Designing a small binder for tRNA pseudouridine synthase A

A tyrosine on one of the target's helices stands out at this site, with a row of the starting binder's side chains gathered against its ring. The target is tRNA pseudouridine synthase A from the Bacteroidota/Chlorobiota group, and the binder is a 94-residue miniprotein. Every structure and outcome here is a model's prediction, plausible but never checked by experiment.

Target sequence: MSNYRIIVEFDGTGFSGWQNQSGRNNTIQGQLENALKIVLKHEVKLIGAGRTDAGVHALNQTANFFSSINFDSIRLLNSVNSLIPRSITVKNISGVGDSFHARYSAKAREYEYRITLKRISVGRMYYHHVKYPLNFKLMTVAAEMFKGEHSFKSICKNKSDKHDFKCNVSKLEIKLNRTGQMLVFRIKANRFLHSMVRGLTGTIIDIGRGKLDLDDVKNKFRNGEKIKATYLPPDGLFLKKIYY

Starting binder: SSEEWQGKVQRAAERWLAILEQTIAEADLGSEAGRRAHKSAREIARVVRFVLADLAHDRLNDGDVREPLTYFKYRFQGAGMTEEAAEAQRLLDM

Predicted starting complex, target first:
């Protein structure tokens, strides 16, 4: 019995997210497990690094699985890729130590949120279009307030008082391209709460457009009070990298 | 229920951790077999402690709640911990 790591790129459009759920058959995990079962001729359970919501994309989702079947990794990769939808690509399969757990071995995760400031047609499914003016300097100030170790209860949807809201955001960068037409958030943290990136980027955008006041948001964030932010759509969200 | 099932997982994980910690304390580091048992027990115990922390802090649902049991099943099988592997499988079947 050996442990294998799989690295996956996927277009999340039309899928019910990464993770298998009762009564849902159109998941990235389900597509991969079925293909692995066909090729390896036994049931395979993927252990994923984390969930992605319906419509969210990934450049480097990571999972591990155990198998007693001796196989050539390059041949397995090619066989699986021939069976799965073209919106999913296995980028790498490699042997790893038995201690590797894609979720619990991860030290950090990085997301990218992509925004277009102009209307586009080609590639529109991978950006969120923002058609109102943004104060980029104010957004940069807002981003600095969220960096570091904090409770993110203010951003999180309702959860029990038992829930742990503490996350350490080590990177939160906002980059405007040279033409001023595209804006990219890059966010790295030790863990993320459900929909946290979409809420956090939405909060920063709402500050930049003048819908939310920076000082009011700062006070609510410090006090754990709910911030009424626009949660940005999944279309622009990419799981970029898992750090091990 | 989900709460009842998570309670069963918590109690099993607590028992597993006790067994693994005893193995860590008693393993014969002078033999290759003892060093393997010690290493395996430490590695499995690390993941058991993550699961217990996630249960205590309502974080288990941040991922698939059943995936840790799949990991434990295979790791216990590889370590020759047949009873613990069977227990993990029974929890998966619920």
């Amino acid at each position: 019995m050996s442990n294998y790591r799989i690295i996956v790129e996927f277009d999340g459009t039309g899928f019910s997210g990464w993770q298998n759920q009762s009564g849902r058959n159109n998941t990235i995990q389900g597509q991969l497990e079925n293909a692995l079962k066909i090729v390896l001729k036994h049931e395979v359970k993927l252990i994923g690094a984390g969930r992605t919501d319906a419509g969210v994309h990934a450049l480097n989702q990571t999972a591990n699985f155990f198998s007693s079947i001796n196989f050539d990794s390059i041949r397995l990769l090619n066989s699986v890729n021939s069976l799965i939808p073209r919106s999913i690509t296995v980028k790498n399969i490699s042997g790893v130590g038995d201690s590797f757990h894609a979720r619990y071995s991860a030290k950090a995760r990085e997301y990218e949120y992509r925004i277009t400031l102009k209307r586009i047609s080609v590639g529109r499914m991978y950006y969120h279009h923002v058609k109102y003016p943004l104060n980029f300097k104010l957004m940069t100030v807002a981003a600095e307030m969220f960096k570091g170790e904090h409770s993110f209860k203010s951003i999180c949807k309702n959860k029990s008082d038992k829930h742990d809201f503490k996350c350490n955001v080590s990177k939160l960068e906002i980059k405007l391209n040279r033409t001023g037409q595209m804006l990219v958030f890059r966010i790295k943290a030790n863990r993320f709460l459900h929909s946290m990136v979409r809420g956090l980027t939405g909060t920063i955008i709402d500050i930049g457009r003048g819908k939310l006041d920076l000082d009011d948001v700062k006070n609510k964030f410090r006090n754990g009070e709910k911030i009424k932010a626009t949660y940005l759509p999944p279309d622009g969200l990419f799981l970029k990298k898992i750090y091990y | 229920s989900s709460e009842e099932w998570q309670g069963k997982v918590q109690r099993a994980a607590e028992r597993w951790l006790a067994i693994l910690e005893q193995t860590i304390a008693e393993a014969d580091l002078g033999s290759e077999a003892g060093r393997r048992a010690h290493k395996s027990a430490r590695e499995i115990a690390r993941v058991v402690r993550f699961v217990l922390a996630d249960l205590a802090h309502d974080r288990l649902n941040d991922g698939d709640v059943r995936e840790p049991l799949t990991y434990f099943k295979y790791r216990f099988q590889g370590a020759g911990m047949t009873e613990e592997a069977a227990e993990a499988q029974r929890l998966l079947d619920m």

That tyrosine is the target's Tyr104. The binder meets the site with its second helix, its third helix and the loop between them. Each design mutates the parent sequence, meaning the best binder so far, and is compared with it.

Problem: The binder's loop residue Arg59 forms a salt bridge with the target's Asp164, lies near its Arg191 and hydrogen-bonds through the backbone to its Arg103. What does Arg59 to Tyr do?

Solution: It brings a large predicted loss. Tyr59 finds no steady partner, and the binder's Leu55 and His57 lose backbone hydrogen bonds to the target. A neutral ring probably suits this charged patch poorly.

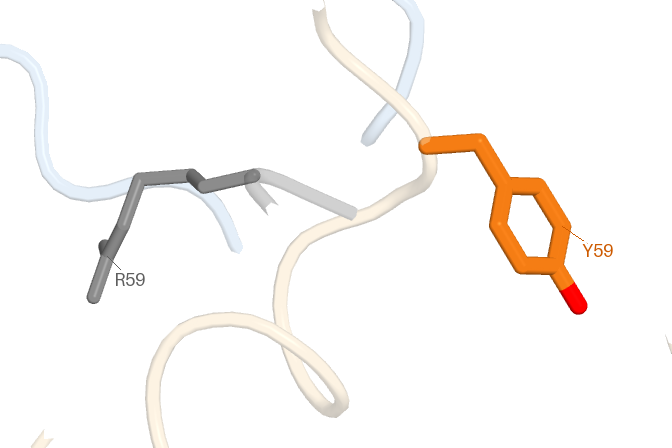
Arg59 to Tyr, with the old binder overlaid on the new pose, the old side chain gray and the new one orange; target residues, blue in close-ups, are too distant to be drawn. Dashes in these pictures mark polar contacts in a single prediction; the text goes by what most predictions agree on, which may be fewer bonds.

Problem: In the binder's second helix, Arg46 grazes the target's Tyr104 and Ser105. In its third, Tyr74 rests against the target's Met1 and Phe66. What follows from Arg46 to Ile with Tyr74 to Lys?

Solution: The predicted loss is large, and the model cannot place the binder reliably. Lysine may be a poor partner for the greasy Met1 and Phe66, but either mutation could be responsible.

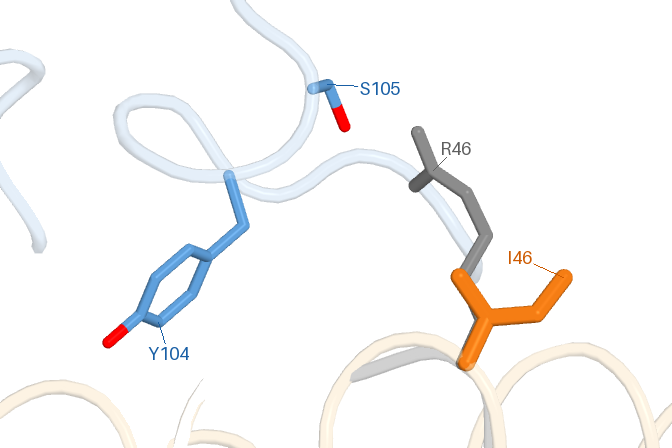
Arg46 to Ile, overlaid on the parent's pose, with the target's Tyr104 and Ser105.

Problem: The binder's Phe50 lies against the target's Tyr104. Its Tyr71, in the third helix, contacts the target's Ile47, Phe66 and His101 and hydrogen-bonds to the backbone of Asp98 and Ser99. How does Phe50 to Tyr with Tyr71 to Ser fare?

Solution: This is a large predicted loss, with no dependable binding pose. Serine is likely too small to fill the ring's place, although the added hydroxyl at position 50 may also matter.

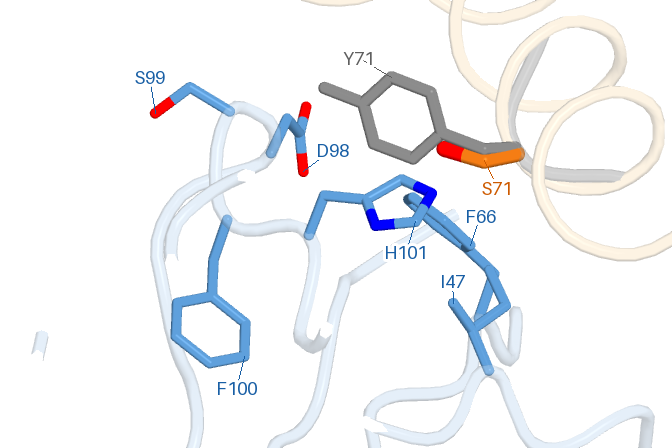
Tyr71 to Ser, overlaid on the parent's pose, with target residues including Ile47, Phe66 and His101.

Problem: What happens with Tyr74 to His alone, at the binder position facing the target's Met1 and Phe66?

Solution: A large loss is predicted. His74 keeps both neighbors, but the binder's Leu55, His57 and Arg59 lose backbone hydrogen bonds elsewhere. The smaller, more polar ring may cover this hydrophobic patch less well, though the local contacts do not explain so large an effect.

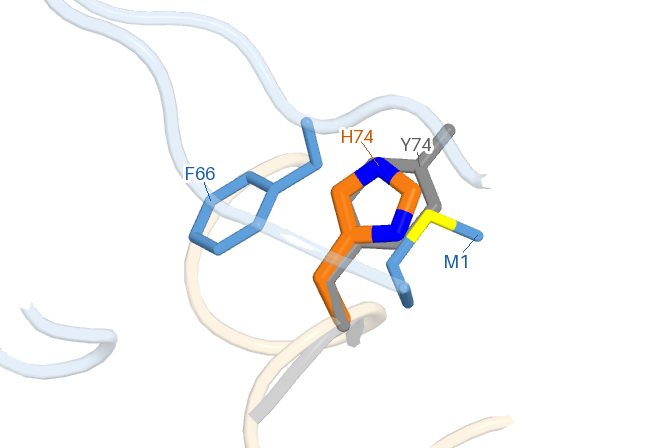
Tyr74 to His, with the target's Met1 and Phe66.

Problem: Asn61, in the binder's loop, only brushes the target's Arg51. What is the effect of Asn61 to Glu?

Solution: The prediction is essentially unchanged, and the parent sequence stays. Glu61 settles against Arg51, and the binder's Asp64 gains a salt bridge to it, while its Asp62 loses one to the target's Arg191. These shifts seem to cancel.

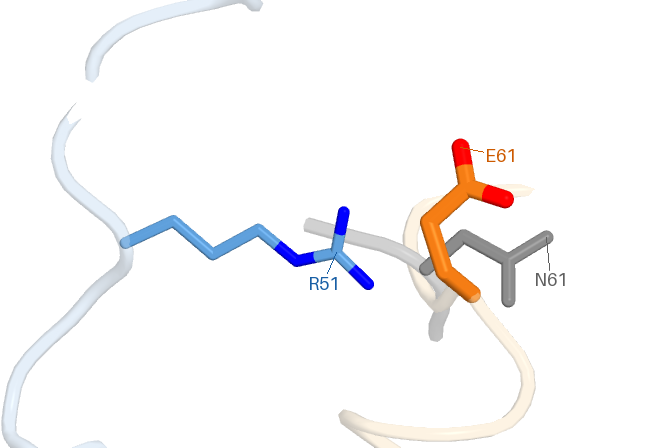
Asn61 to Glu, with the target's Arg51.

Problem: Asp64, in the binder's third helix, touches the target's Gln19 and hydrogen-bonds to it through the backbone. What does Asp64 to Asn change?

Solution: Neither a gain nor a loss is predicted, so the mutation is dropped. Asn64 makes only glancing contact with the target's Gln19, Arg51 and Arg103. The charge apparently contributes little in this parent sequence.

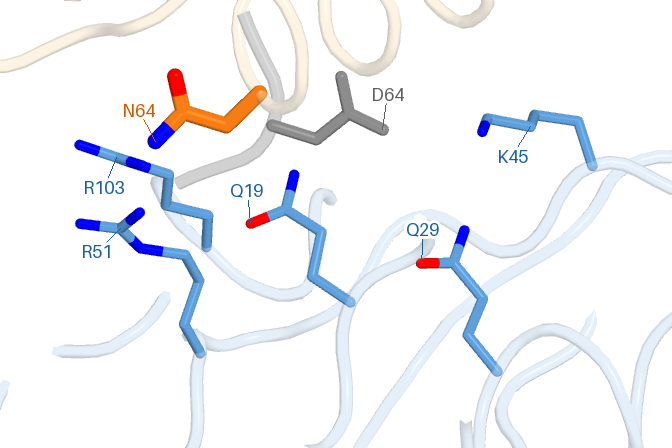
Asp64 to Asn, with target residues including Gln19, Arg51 and Arg103.

Problem: Further along that helix, the binder's Glu67 leans on the target's Ile47 and hydrogen-bonds to the backbone of its Gly48. How does Glu67 to Val turn out?

Solution: The result is a large predicted loss, and the binder's placement becomes uncertain. Valine's short side chain cannot hydrogen-bond, and its branched shape is less favorable in a helix. Both may count against it.

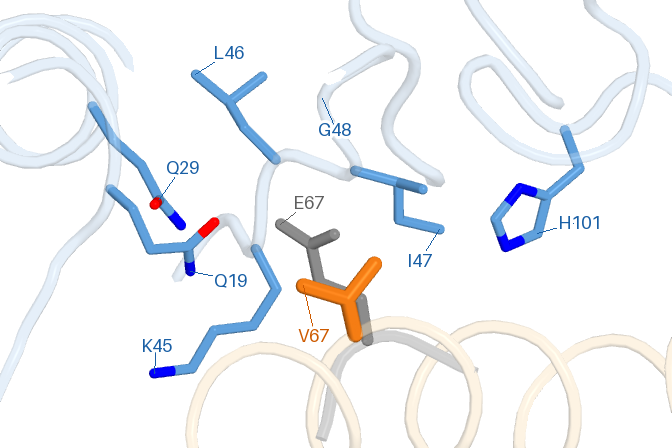
Glu67 to Val, with target residues including Gln19, Gln29, Ile47 and Gly48.

Problem: Val47, in the binder's second helix, sits against the target's Tyr104, while the binder's Asn61 skims the target's Arg51. What comes of Val47 to Leu with Asn61 to Gln?

Solution: Together they give a predicted loss. Leu47 reaches the target's His101 as well as Tyr104, and Gln61 hydrogen-bonds to the target's His163. These added contacts do not explain the outcome, and neither mutation can be singled out.

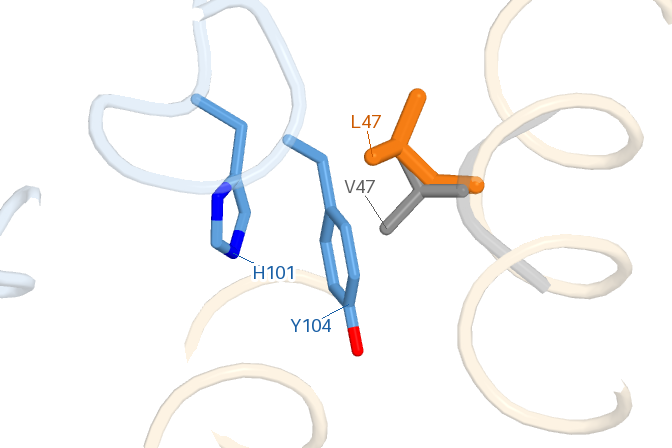
Val47 to Leu, with the target's His101 and Tyr104.

Problem: The binder's loop residue Asp58 hydrogen-bonds to the target's Ser160, lies against its Lys162 and His163, and has a backbone hydrogen bond to His163. What does Asp58 to Glu do?

Solution: It yields a predicted gain and enters the parent sequence. Glu58 itself only grazes Ser160 and Lys162. Some backbone hydrogen bonds disappear, while new bonds join the binder's Arg46 to the backbone of the target's Tyr104, its His57 to His163 and its Asn61 to Gln19. The longer side chain may let the binder settle differently, with the benefit arising elsewhere.

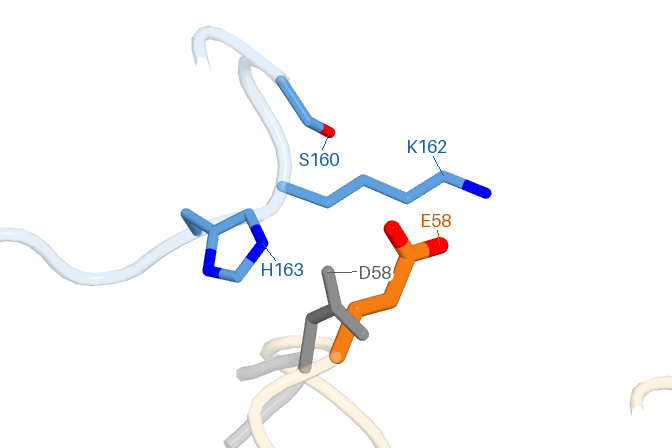
Asp58 to Glu, with the target's Ser160, Lys162 and His163.

Problem: Glu43, in the binder's second helix, rests on the target's Ser99. What is expected of Glu43 to Tyr?

Solution: The model predicts a large loss. Tyr43 still meets Ser99, which the binder's Arg75 now touches too, so the contacts offer no clear cause. The lost charge or the added bulk could be involved.

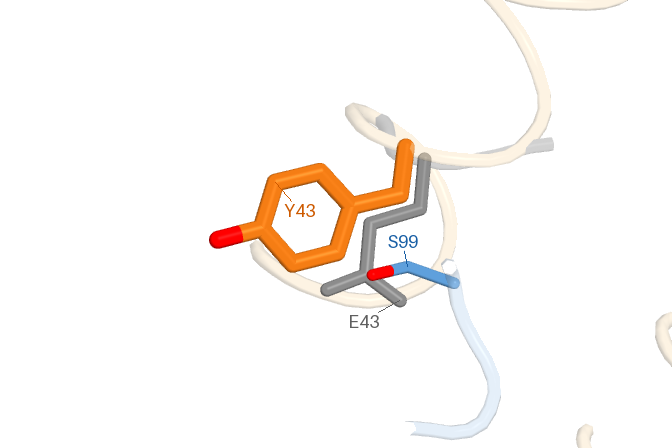
Glu43 to Tyr, with the target's Ser99.

Problem: The binder's Asn61 now hydrogen-bonds to the target's Gln19 and lies against its Arg51. How does Asn61 to Val compare?

Solution: A large predicted loss follows. Val61 stays beside Arg51 but cannot make the bond to Gln19, and the binder's Asp64 loses its own bond to that residue. Since glutamate was tolerated earlier, this position probably prefers a polar side chain.

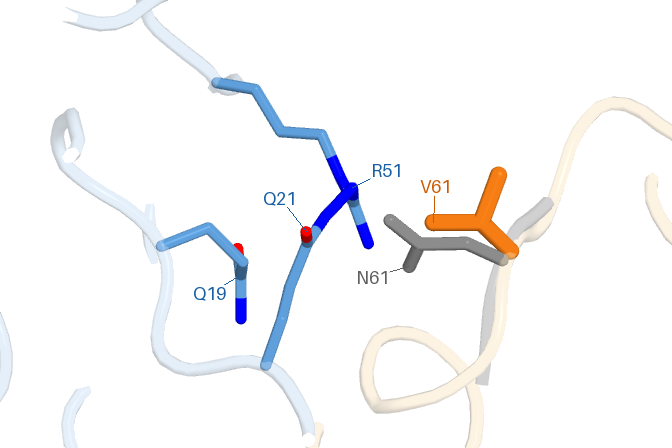
Asn61 to Val, with the target's Gln19, Gln21 and Arg51.

Problem: The binder's Tyr71 sits among the target's Ile47, Phe66, Ser99 and His101, still bonded to the nearby target backbone. What results from Tyr71 to Pro?

Solution: The predicted loss is large, and no trustworthy pose emerges. Proline removes the ring and its hydroxyl and lacks the backbone NH that a helix uses, so it likely harms both the contact and the helix.

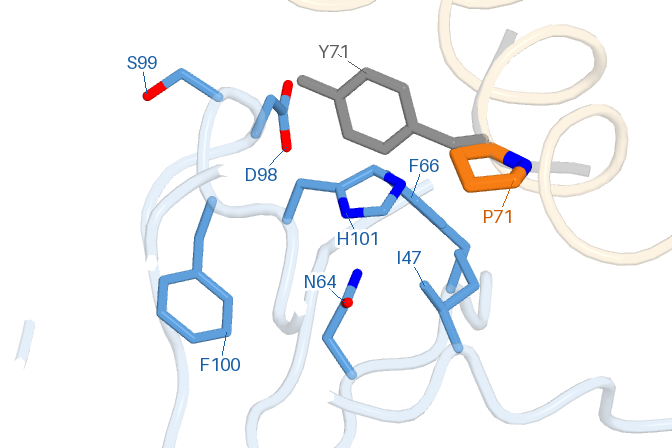
Tyr71 to Pro, overlaid on the parent's pose, with target residues including Ile47, Phe66, Ser99 and His101.

Problem: The binder's Arg59 pairs with the target's Asp164 and lies against its Arg191. The binder's Gly63, early in the third helix, just reaches the target's Gln19. What about Arg59 to Asn with Gly63 to Arg?

Solution: The pair produces a large predicted loss. Asn59 gives up the salt bridge and merely brushes the target's His163. Arg63 presses against the target's Gln19 and Gln21, and the binder's Asn61 loses its bond to Gln19. Lost charge at 59, crowding at 63, or both could be the cause.

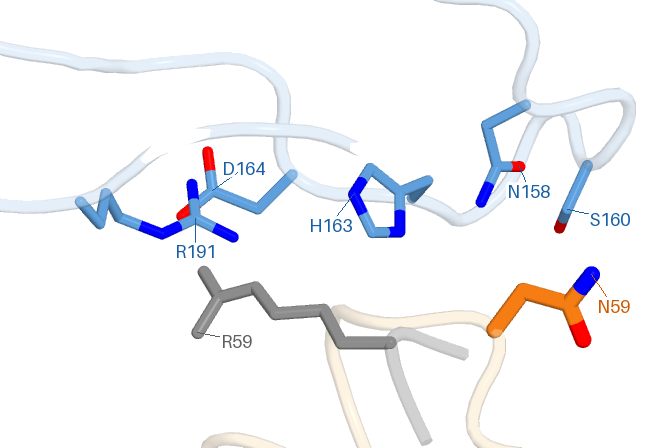
Arg59 to Asn, with target residues including His163, Asp164 and Arg191.

Problem: With the binder's Gly63 skimming the target's Gln19 and its Tyr71 set against the target's Ile47, Phe66 and His101, what do Gly63 to His and Tyr71 to His do together?

Solution: They bring a large predicted loss, leaving the binding pose unresolved. Histidine may be too small and polar at 71 or too bulky at 63; this design cannot separate the two.

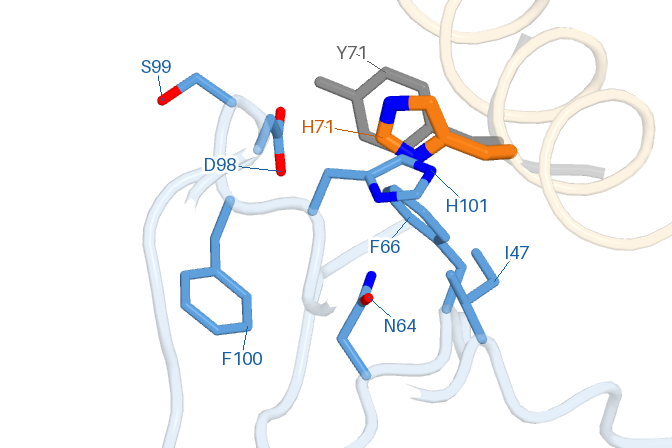
Tyr71 to His, overlaid on the parent's pose, with target residues including Ile47, Phe66 and His101.

Problem: The binder's Asp64 now hydrogen-bonds to the target's Gln19 and forms salt bridges with its Arg51 and Arg103. The binder's Tyr71 keeps its place by the target's Ile47, Phe66, Ser99 and His101. What follows from Asp64 to Glu with Tyr71 to Trp?

Solution: A gain is predicted, and both mutations join the parent sequence. Glu64 retains the salt bridges. Trp71 keeps the same neighbors but hydrogen-bonds to the backbone of the target's Phe100 instead of Asp98 and Ser99. The binder's Glu67 also gains bonds to the target's Gln19, Gln29 and Gly48 backbone. A broader ring and a longer acid plausibly fit better, but neither can be credited alone.

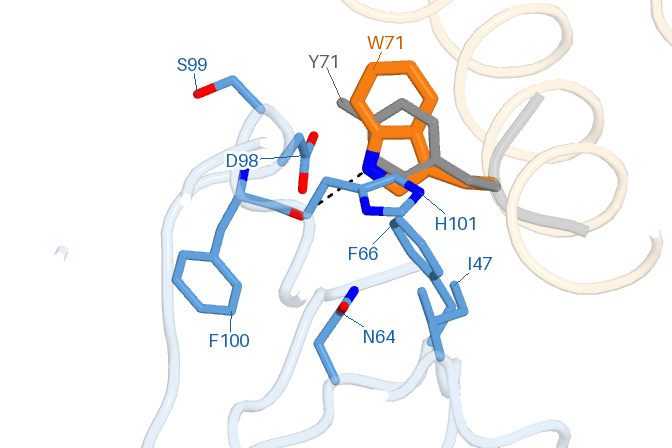
Tyr71 to Trp, with target residues including Ile47, Phe66, Phe100 and His101.

Problem: Pro68, in the binder's third helix, touches the target's Tyr104. What is the effect of Pro68 to Asn?

Solution: This is a predicted gain, and it is carried forward. Asn68 hydrogen-bonds to the target's His101, and the binder's Asp54 regains a salt bridge with the target's Arg103. The new polar contact probably helps, as may removing a proline from the helix.

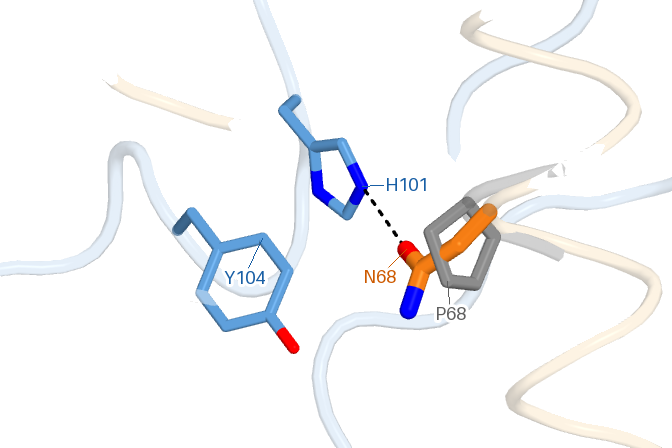
Pro68 to Asn, with the target's His101 and Tyr104.

Problem: The binder's Arg59 bridges to the target's Asp164, sits near the like-charged Arg191 and has a backbone hydrogen bond to the target's Arg51. What does the charge reversal Arg59 to Glu do?

Solution: The predicted outcome is about level, so the parent sequence keeps Arg59. Glu59 preserves the bond to Arg51, forms a salt bridge with Arg191, and hydrogen-bonds to the target's His163 and Asp164 backbone. This patch offers both charges, which may explain why either sign works while the designs with neutral Tyr or Asn lose ground.

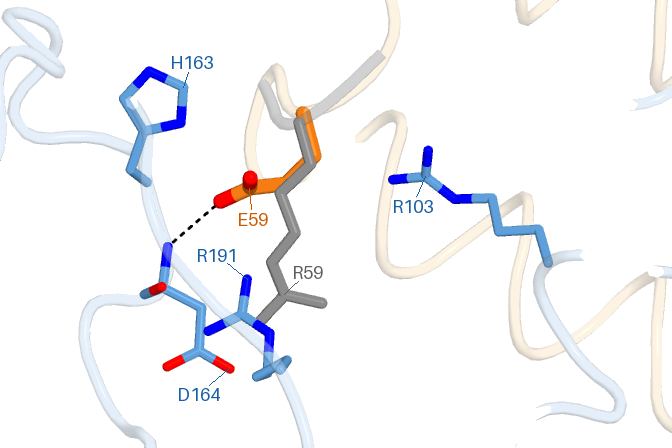
Arg59 to Glu, with the target's Arg103, His163, Asp164 and Arg191.

The best design overall carries Asp58 to Glu, Asp64 to Glu, Pro68 to Asn and Tyr71 to Trp. It shows a large predicted gain over the starting binder, and its interface is modelled with confidence.

Final binder: SSEEWQGKVQRAAERWLAILEQTIAEADLGSEAGRRAHKSAREIARVVRFVLADLAHERLNDGEVRENLTWFKYRFQGAGMTEEAAEAQRLLDM

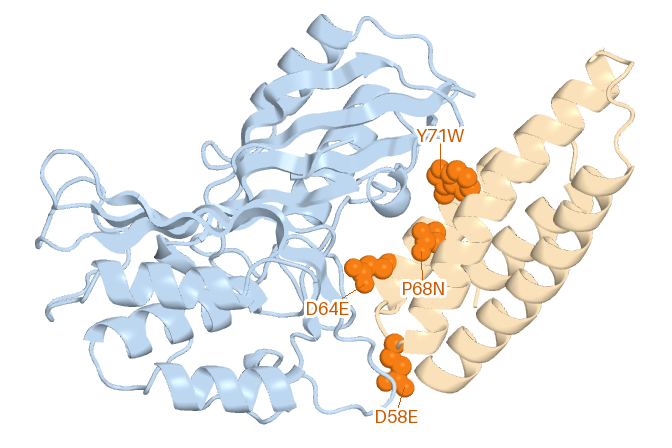
The whole final complex, with the target pale blue, the binder pale orange and side chains that differ from the start as orange spheres.

Against this target, the predictions favor a large aromatic at binder position 71, facing the target's Ile47, Phe66 and His101, and tyrosine at 74 against its Met1 and Phe66. The binder's hydrophobic Val47, Phe50 and Val51 surround the target's Tyr104, joined by Asp54, although none of these is tested alone.

Around these contacts, the predictions favor polar side chains on the binder: glutamate at 67 for the target's Gln19, Gln29 and Gly48 backbone, asparagine at 68 for its His101, and glutamate at 58 near its Lys162. The best design also places glutamate at 64 by the target's Arg51 and Arg103. Binder position 59 appears to accept either charge, and 61 to prefer a polar residue. The predictions argue against proline at 68 or 71, valine at 61 or 67, tyrosine at 43 or 59, and histidine at 74. Smaller residues at 71 and bulky ones at 63 also look unfavorable, though that evidence comes mostly from paired mutations.